# Substitutions in a nanobody against aspartate 1-decarboxylase

The target, bacterial aspartate 1-decarboxylase: MRLKNYLSAKIHNATVTRSDLHYVGSITIDKALLELTGMEKNERVLVVNNTSGSRLETYIIEGEANSGAIEMNGAAAHLIHPGDEVIIMAFTLAEKAFEPTTILVDEENKFIRYLNERASSPVDDC

The starting nanobody, numbered sequentially rather than by an antibody scheme: QVQLVESGGGLVQAGGSLRLSCVVSGSIENVLLMGWYRQAPGKQRELVAAITPSGTTYYVDSVKGRFTISKDNAKKTVYLQMNSLKPEDTADYFCNLVYKRGSLGEVWGQGTQVTVSS

Backbone model:
Amino acid sequence: MRLKNYLSAKIHNATVTRSDLHYVGSITIDKALLELTGMEKNERVLVVNNTSGSRLETYIIEGEANSGAIEMNGAAAHLIHPGDEVIIMAFTLAEKAFEPTTILVDEENKFIRYLNERASSPVDDC
Amino acid sequence: QVQLVESGGGLVQAGGSLRLSCVVSGSIENVLLMGWYRQAPGKQRELVAAITPSGTTYYVDSVKGRFTISKDNAKKTVYLQMNSLKPEDTADYFCNLVYKRGSLGEVWGQGTQVTVSS
Repeated sequence: MRLKNYLSAKIHNATVTRSDLHYVGSITIDKALLELTGMEKNERVLVVNNTSGSRLETYIIEGEANSGAIEMNGAAAHLIHPGDEVIIMAFTLAEKAFEPTTILVDEENKFIRYLNERASSPVDDC
Repeated sequence: QVQLVESGGGLVQAGGSLRLSCVVSGSIENVLLMGWYRQAPGKQRELVAAITPSGTTYYVDSVKGRFTISKDNAKKTVYLQMNSLKPEDTADYFCNLVYKRGSLGEVWGQGTQVTVSS
């Protein structure tokens, strides 16, 4: 059995709504976005900051559904601030490649559509 | 395999109502989103309404307050109640299911025509 770590889900163009240093290191994500992507609480994610180029790994805490919450908790608050645009990626070990579930959200973190990403595709054209 | 069968389309006068149904043949396990799209002649397909397994709904602005999406998991059926229909609602309407990663991906129905006359 040969496992590879494949991109399984992505939230593209999310806007950070809050950062708080004195919480346990995590990312709080609106439950509606978790449902749309199949991401789950406690799942490990890579967060890439499009605004600054910073990146970090953390785990998901479930936020209130339809709140638009994308909150950086703990030490992540040093690297990613309210108003920053981020990409949130989950990965899964699998034997065979599969198409990831990617969503595009607006500046209020409301779902716009699913993306079918290919090489050289413009983000805003999706 | 999963198949989607739409029904309930037809010709209706402006201001009228129709109820579209989409029956899922196969498993709805691992479905992330159930939705209705439409495509008018010469236009791109657009999302009309969608619903999650937990019941969260999404609507395009032009149909808010007029259309209602709902589901019945026991019957594996997704509904679109279309009220106060306008000629601009004329289109082919397609059912769509989005499955969790490592599953079926997107599944589309064959479509059902809705024609709204003035």

The site includes a target helix carrying E35 and L36, with F111 and Y114 nearby. The binder's CDR1 and CDR2 loops meet this region, while CDR3 touches target Y114, S8, E40 and F98.

All structures here are modelled, and each substitution's effect is inferred from a computed rating of the interface, not measured. Every step is made on the current lead and compared with it. Residues belong to the binder unless marked as the target's.

## The surface around target L36

What does Y58->R do in CDR2? Predicted affinity decreases. Y58 rests against target L36 and F111, whereas the arginine variant has no reliable placement. A charge probably suits this hydrophobic patch poorly.

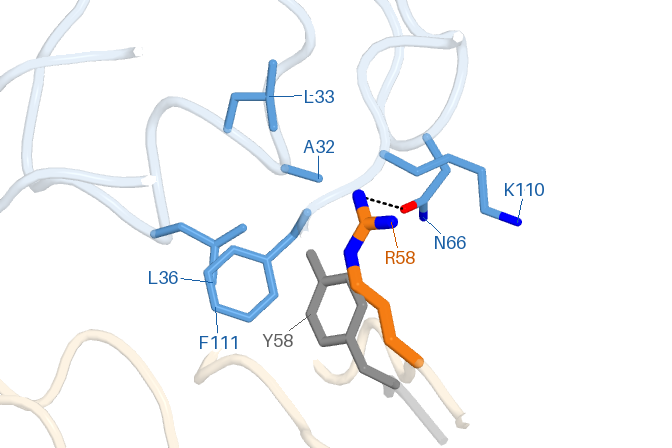
Y58->R near target L36 and F111, with the old side chain gray, the new one orange and target residues blue. Here and below, any dashes link polar atoms that lie close in one sampled model; some don't hold up in repeat predictions, and the text doesn't count them.

How does L32->N + R101->K, in CDR1 and CDR3, fare? Computed binding goes down. L32 lies against target T37 and G38, and R101 hydrogen-bonds to target S8 and touches F98 there. The variant cannot be placed with confidence, and either substitution could be responsible.

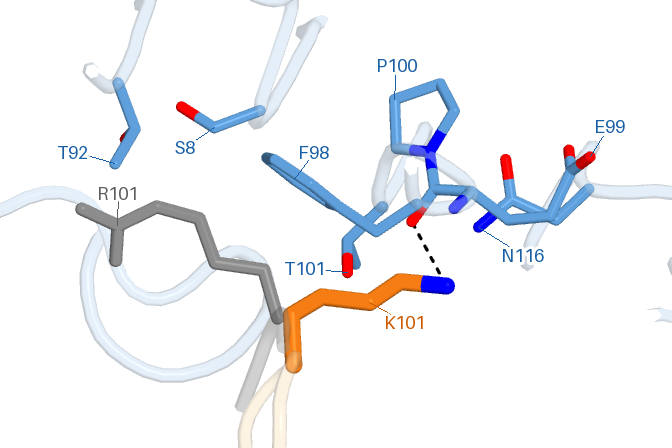
R101->K near target S8 and F98.

What about L32->Q alone? It is expected to reduce affinity. The binding geometry is again uncertain, suggesting that in this lead a polar amide cannot replace leucine against target T37 and G38.

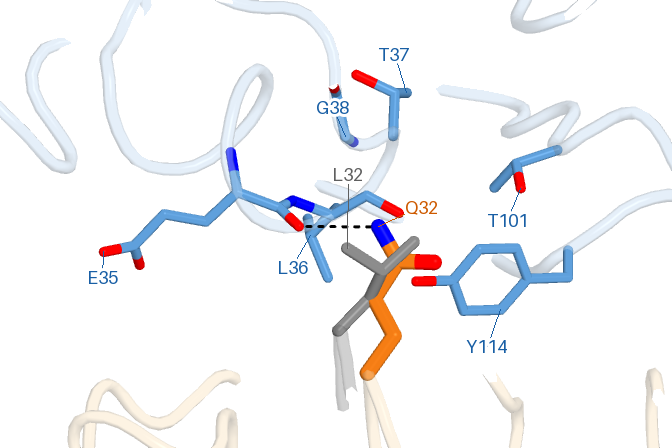
L32->Q near target L36, T37 and G38.

And Y58->M? Predicted affinity increases, and this becomes the current lead. Methionine keeps the contact with target L36, though not with F111, and the binder shifts. T52 now packs against target E35, T56 hydrogen-bonds to it, and the T57 backbone bonds to target N66. The K100 salt bridge to target E40 and the R101 bond to target S8 disappear. A flexible, nonpolar side chain may let CDR2 settle against the helix.

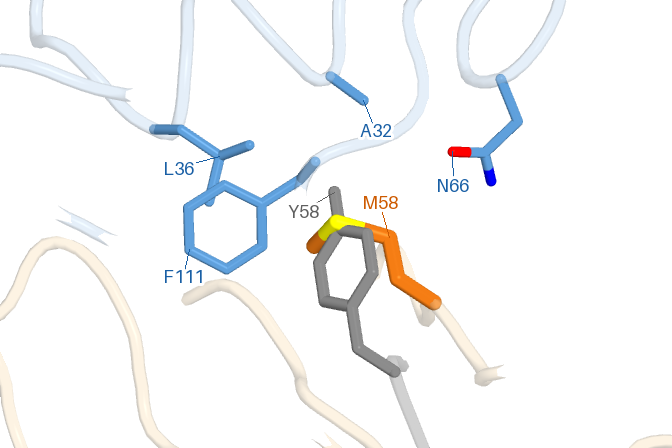
Y58->M near target L36 and F111.

## CDR1, CDR2 and the target helix

What follows from T52->V + T56->F? Computed binding goes down sharply, and no dependable arrangement emerges. Both threonines hydrogen-bond to target E35, which neither new side chain can do. That is a plausible cause, though their shares are unknown.

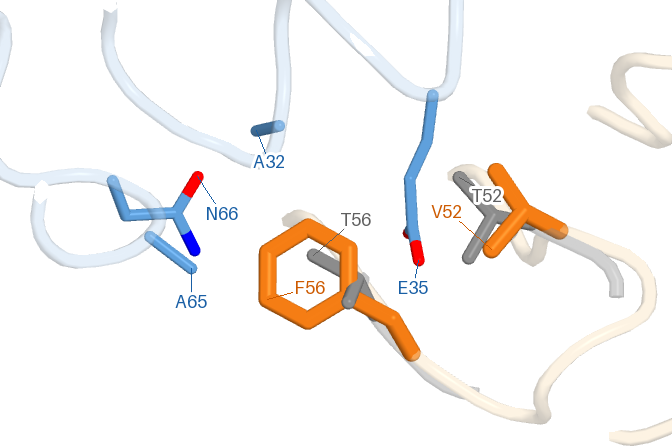
T52->V + T56->F near target A32 and E35.

How does T56->S + V98->L, in CDR2 and CDR3, compare? It is far inferior by the score, with an unresolved pose. Serine retains a hydroxyl that could reach target E35 but lacks threonine's methyl, while leucine adds bulk where V98 meets target Y114. Either could be the problem.

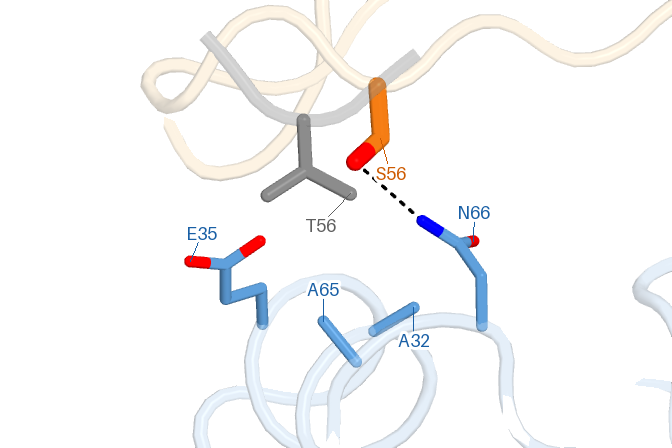
T56->S near target E35 and N66.

What happens with T56->N alone? The calculation strongly disfavors it, and the model finds no trustworthy fit. Asparagine can donate a hydrogen bond, so target E35 seems to need threonine's particular reach and shape.

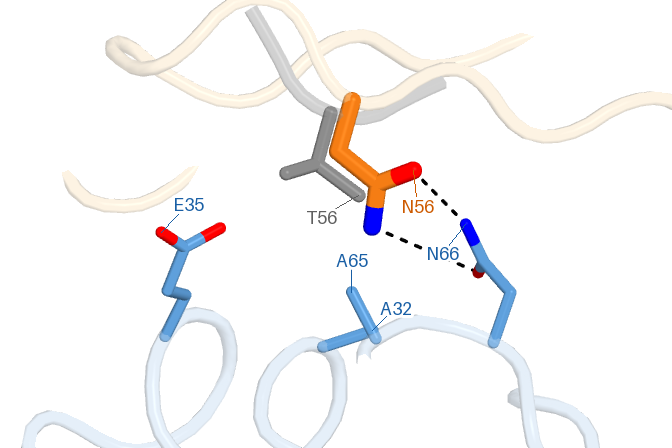
T56->N near target A32 and E35.

What is the effect of L32->Q + L33->I in CDR1? Predicted affinity is about unchanged, so the lead stays. L32 only grazes the target in this lead, and Q32 leans on target L36. I33 retains leucine's contacts with target L36 and Y114 but loses F111. Elsewhere, M58 reaches target A32, while D61 nears the like-charged target E108. Gains and losses may cancel.

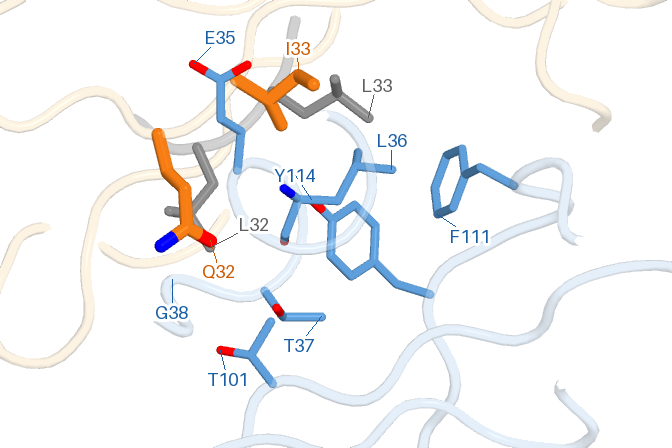
L32->Q + L33->I near target L36, F111 and Y114.

Where does T52->H lead? Predicted affinity decreases steeply, leaving no convincing pose. T52 both packs against and hydrogen-bonds to target E35, and a bulky ring probably cannot reproduce that fit.

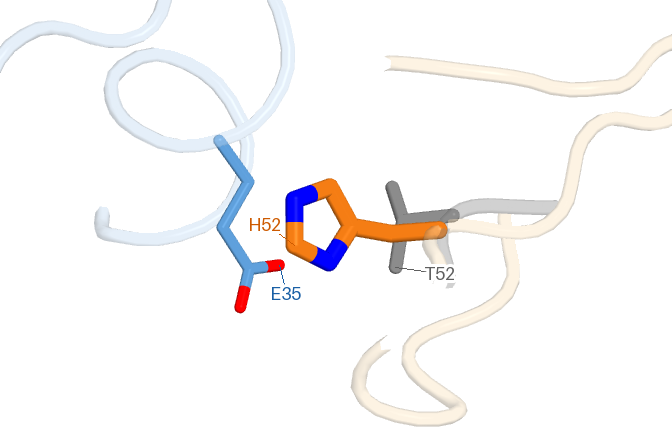
T52->H beside target E35.

## The CDR3 loop

What comes of S103->G + L104->Y? The pair is expected to enhance affinity greatly and becomes the current lead. Neither original residue has a consistent target contact. With the binder repositioned, G103 brushes target F98 and E99. Y104 packs against target E99, T101 and Y114, and forms a backbone-to-backbone hydrogen bond with that E99. K100 gains bonds to target T101 and the target S8 backbone. The ring offers a broad surface and glycine may help the loop bend, but neither is tested alone.

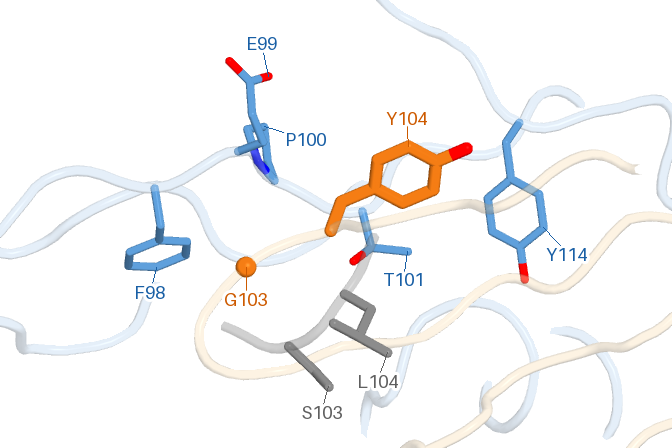
S103->G + L104->Y near target E99, T101 and Y114, with the old binder laid onto the new pose.

## CDR2 and its neighbors

How does L33->R + T52->A turn out? Computed binding goes down a long way, and the complex is poorly defined. Arginine brings a charge where L33 meets target L36, F111 and Y114, and alanine removes the hydroxyl that bonds to target E35. Either could hurt.

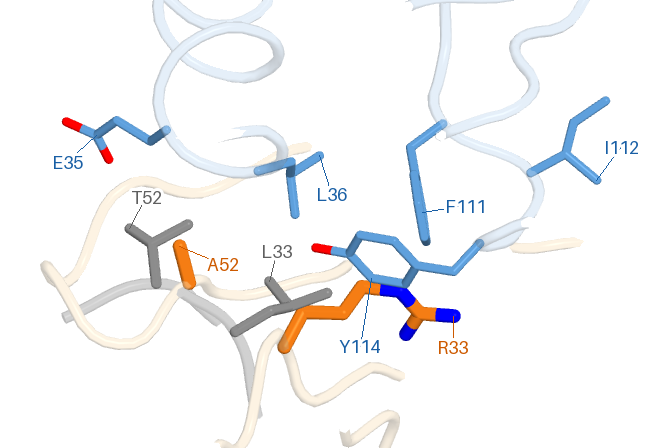
L33->R + T52->A near target E35, L36 and Y114.

And T52->S + V98->L? This pair is heavily disfavored by the calculation, with no secure placement. Serine drops a methyl beside target E35, and leucine may crowd target Y114. V98->L has now appeared in two unfavorable pairs, but never alone.

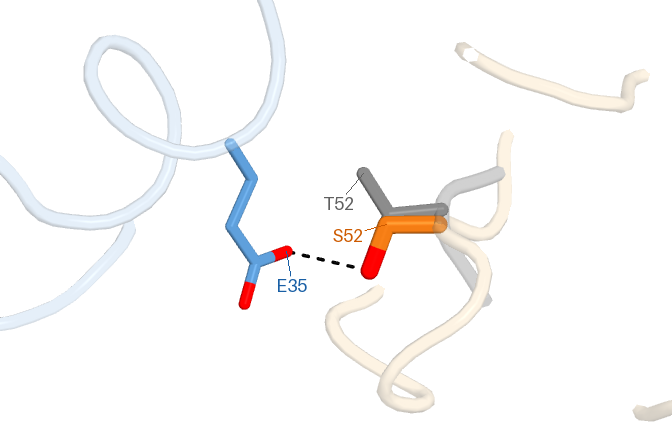
T52->S beside target E35.

What does T52->N do by itself? Predicted affinity decreases greatly. N52 still hydrogen-bonds to target E35 but no longer packs against it, so the bond alone appears insufficient.

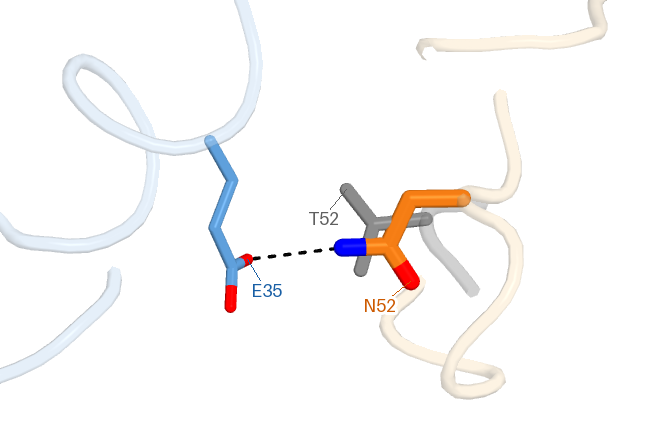
T52->N beside target E35.

What about T52->I? It too is far inferior by the score. I52 keeps the packing on target E35 but loses the hydrogen bond. The binder moves, and despite some new contacts, K100 and Y104 lose their bonds to the backbone of target S8 and E99. Taken with the asparagine result, this suggests that position 52 needs threonine's combination of hydroxyl and compact packing.

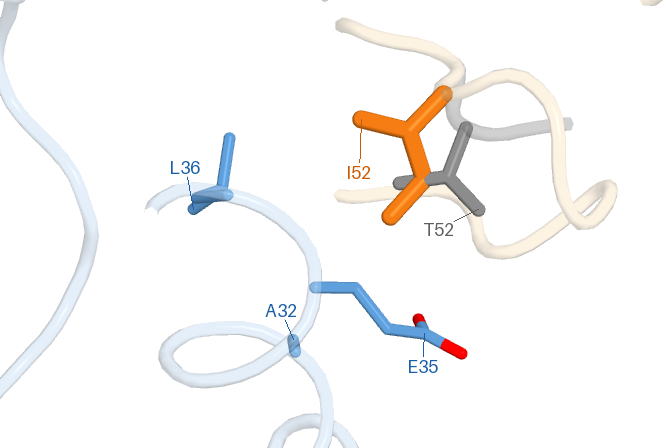
T52->I near target E35 and L36.

How does Y59->S fare in CDR2? It is expected to reduce affinity. Y59 just skims target K110, and serine has no lasting contact. So small a difference does not readily explain the result.

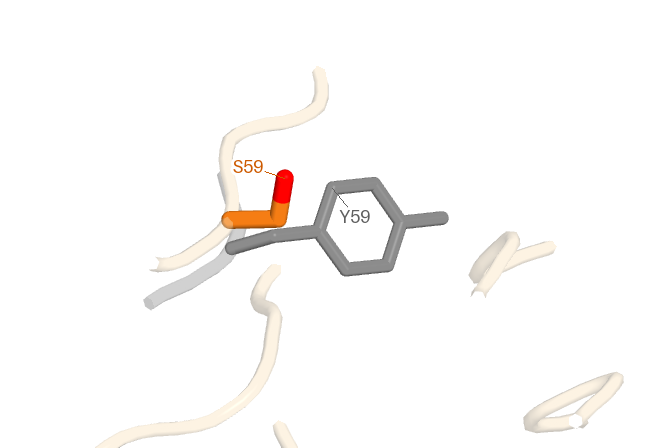
Y59->S, with no target residue close enough to be drawn.

## CDR1, CDR3 and target Y114

What happens with L33->A? Computed binding goes up markedly, making this the current lead. Leucine presses on target L36, F111 and Y114, whereas alanine only lightly touches the first and last. T56 gains packing on target A32, and K100 loses its bond to target T101. The contacts alone do not account for the gain, but a smaller side chain may relieve crowding.

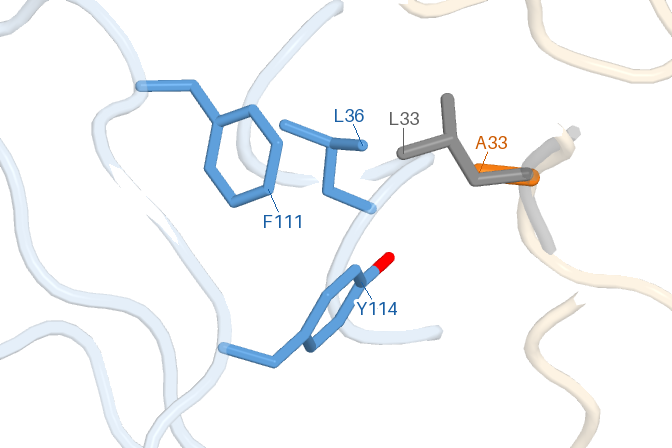
L33->A near target L36, F111 and Y114.

What does V98->D do in CDR3? The calculation disfavors it. Aspartate still lies against target Y114, but the binder shifts. L32 and A33 gain packing, while Y104 loses its hold on target E99 and K100 its bond to the target S8 backbone. A charge beside the aromatic ring may unsettle the loop.

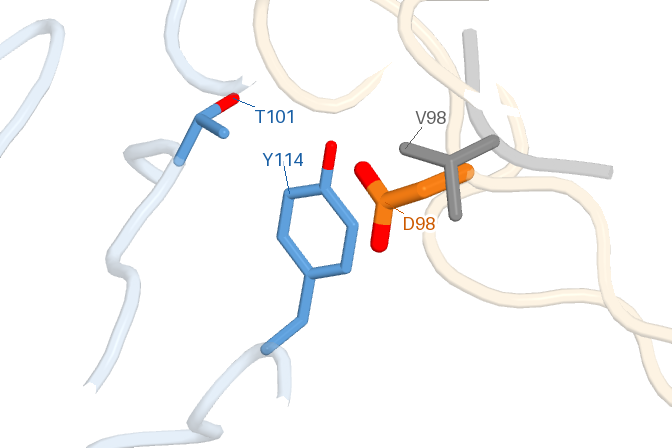
V98->D near target T101 and Y114.

And N30->G in CDR1? Predicted affinity hardly moves, so the lead is kept. Neither residue engages the target consistently. L32 picks up packing on target T37 and K100 regains its bond to target T101, without a clear benefit.

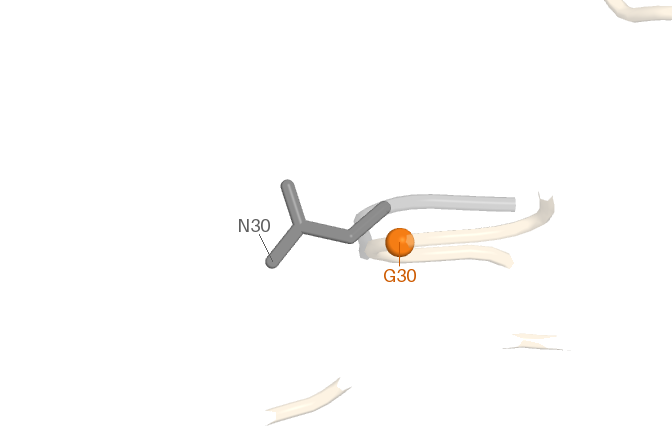
N30->G, with no target residue close enough to be drawn.

## The interface as a whole

The overall best design carries L33->A + Y58->M + S103->G + L104->Y. It is far superior to the start by the score, and its interface is predicted with confidence.

Its sequence: QVQLVESGGGLVQAGGSLRLSCVVSGSIENVLAMGWYRQAPGKQRELVAAITPSGTTMYVDSVKGRFTISKDNAKKTVYLQMNSLKPEDTADYFCNLVYKRGGYGEVWGQGTQVTVSS

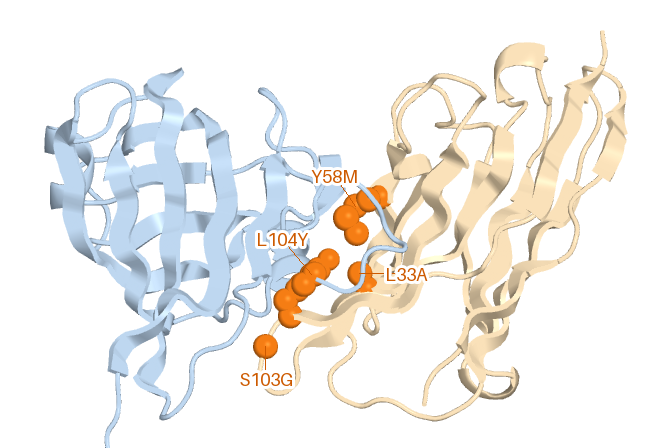
The final complex, with the target pale blue, the binder pale orange and the side chains that differ from the start as orange spheres.

The predictions favor a cluster of small hydroxyl side chains around target E35, supplied by T52, S54 and T56. Threonine is preferred at 52 and 56, where every variant tried, alone or in a pair, is strongly disfavored.

Around target L36 and F111, they favor nonpolar side chains of modest size: flexible methionine at 58 and small alanine at 33, supported by L32 and framework L47. In CDR3 they favor valine at 98 against target Y114, and G103 together with Y104 along target E99 and T101. Backbone hydrogen bonds involving target S8, N66 and E99 complete the interface.

The calculations argue against arginine at 58, aspartate at 98, serine in place of Y59, and any replacement at 52 that keeps only the hydrogen bond or only the packing.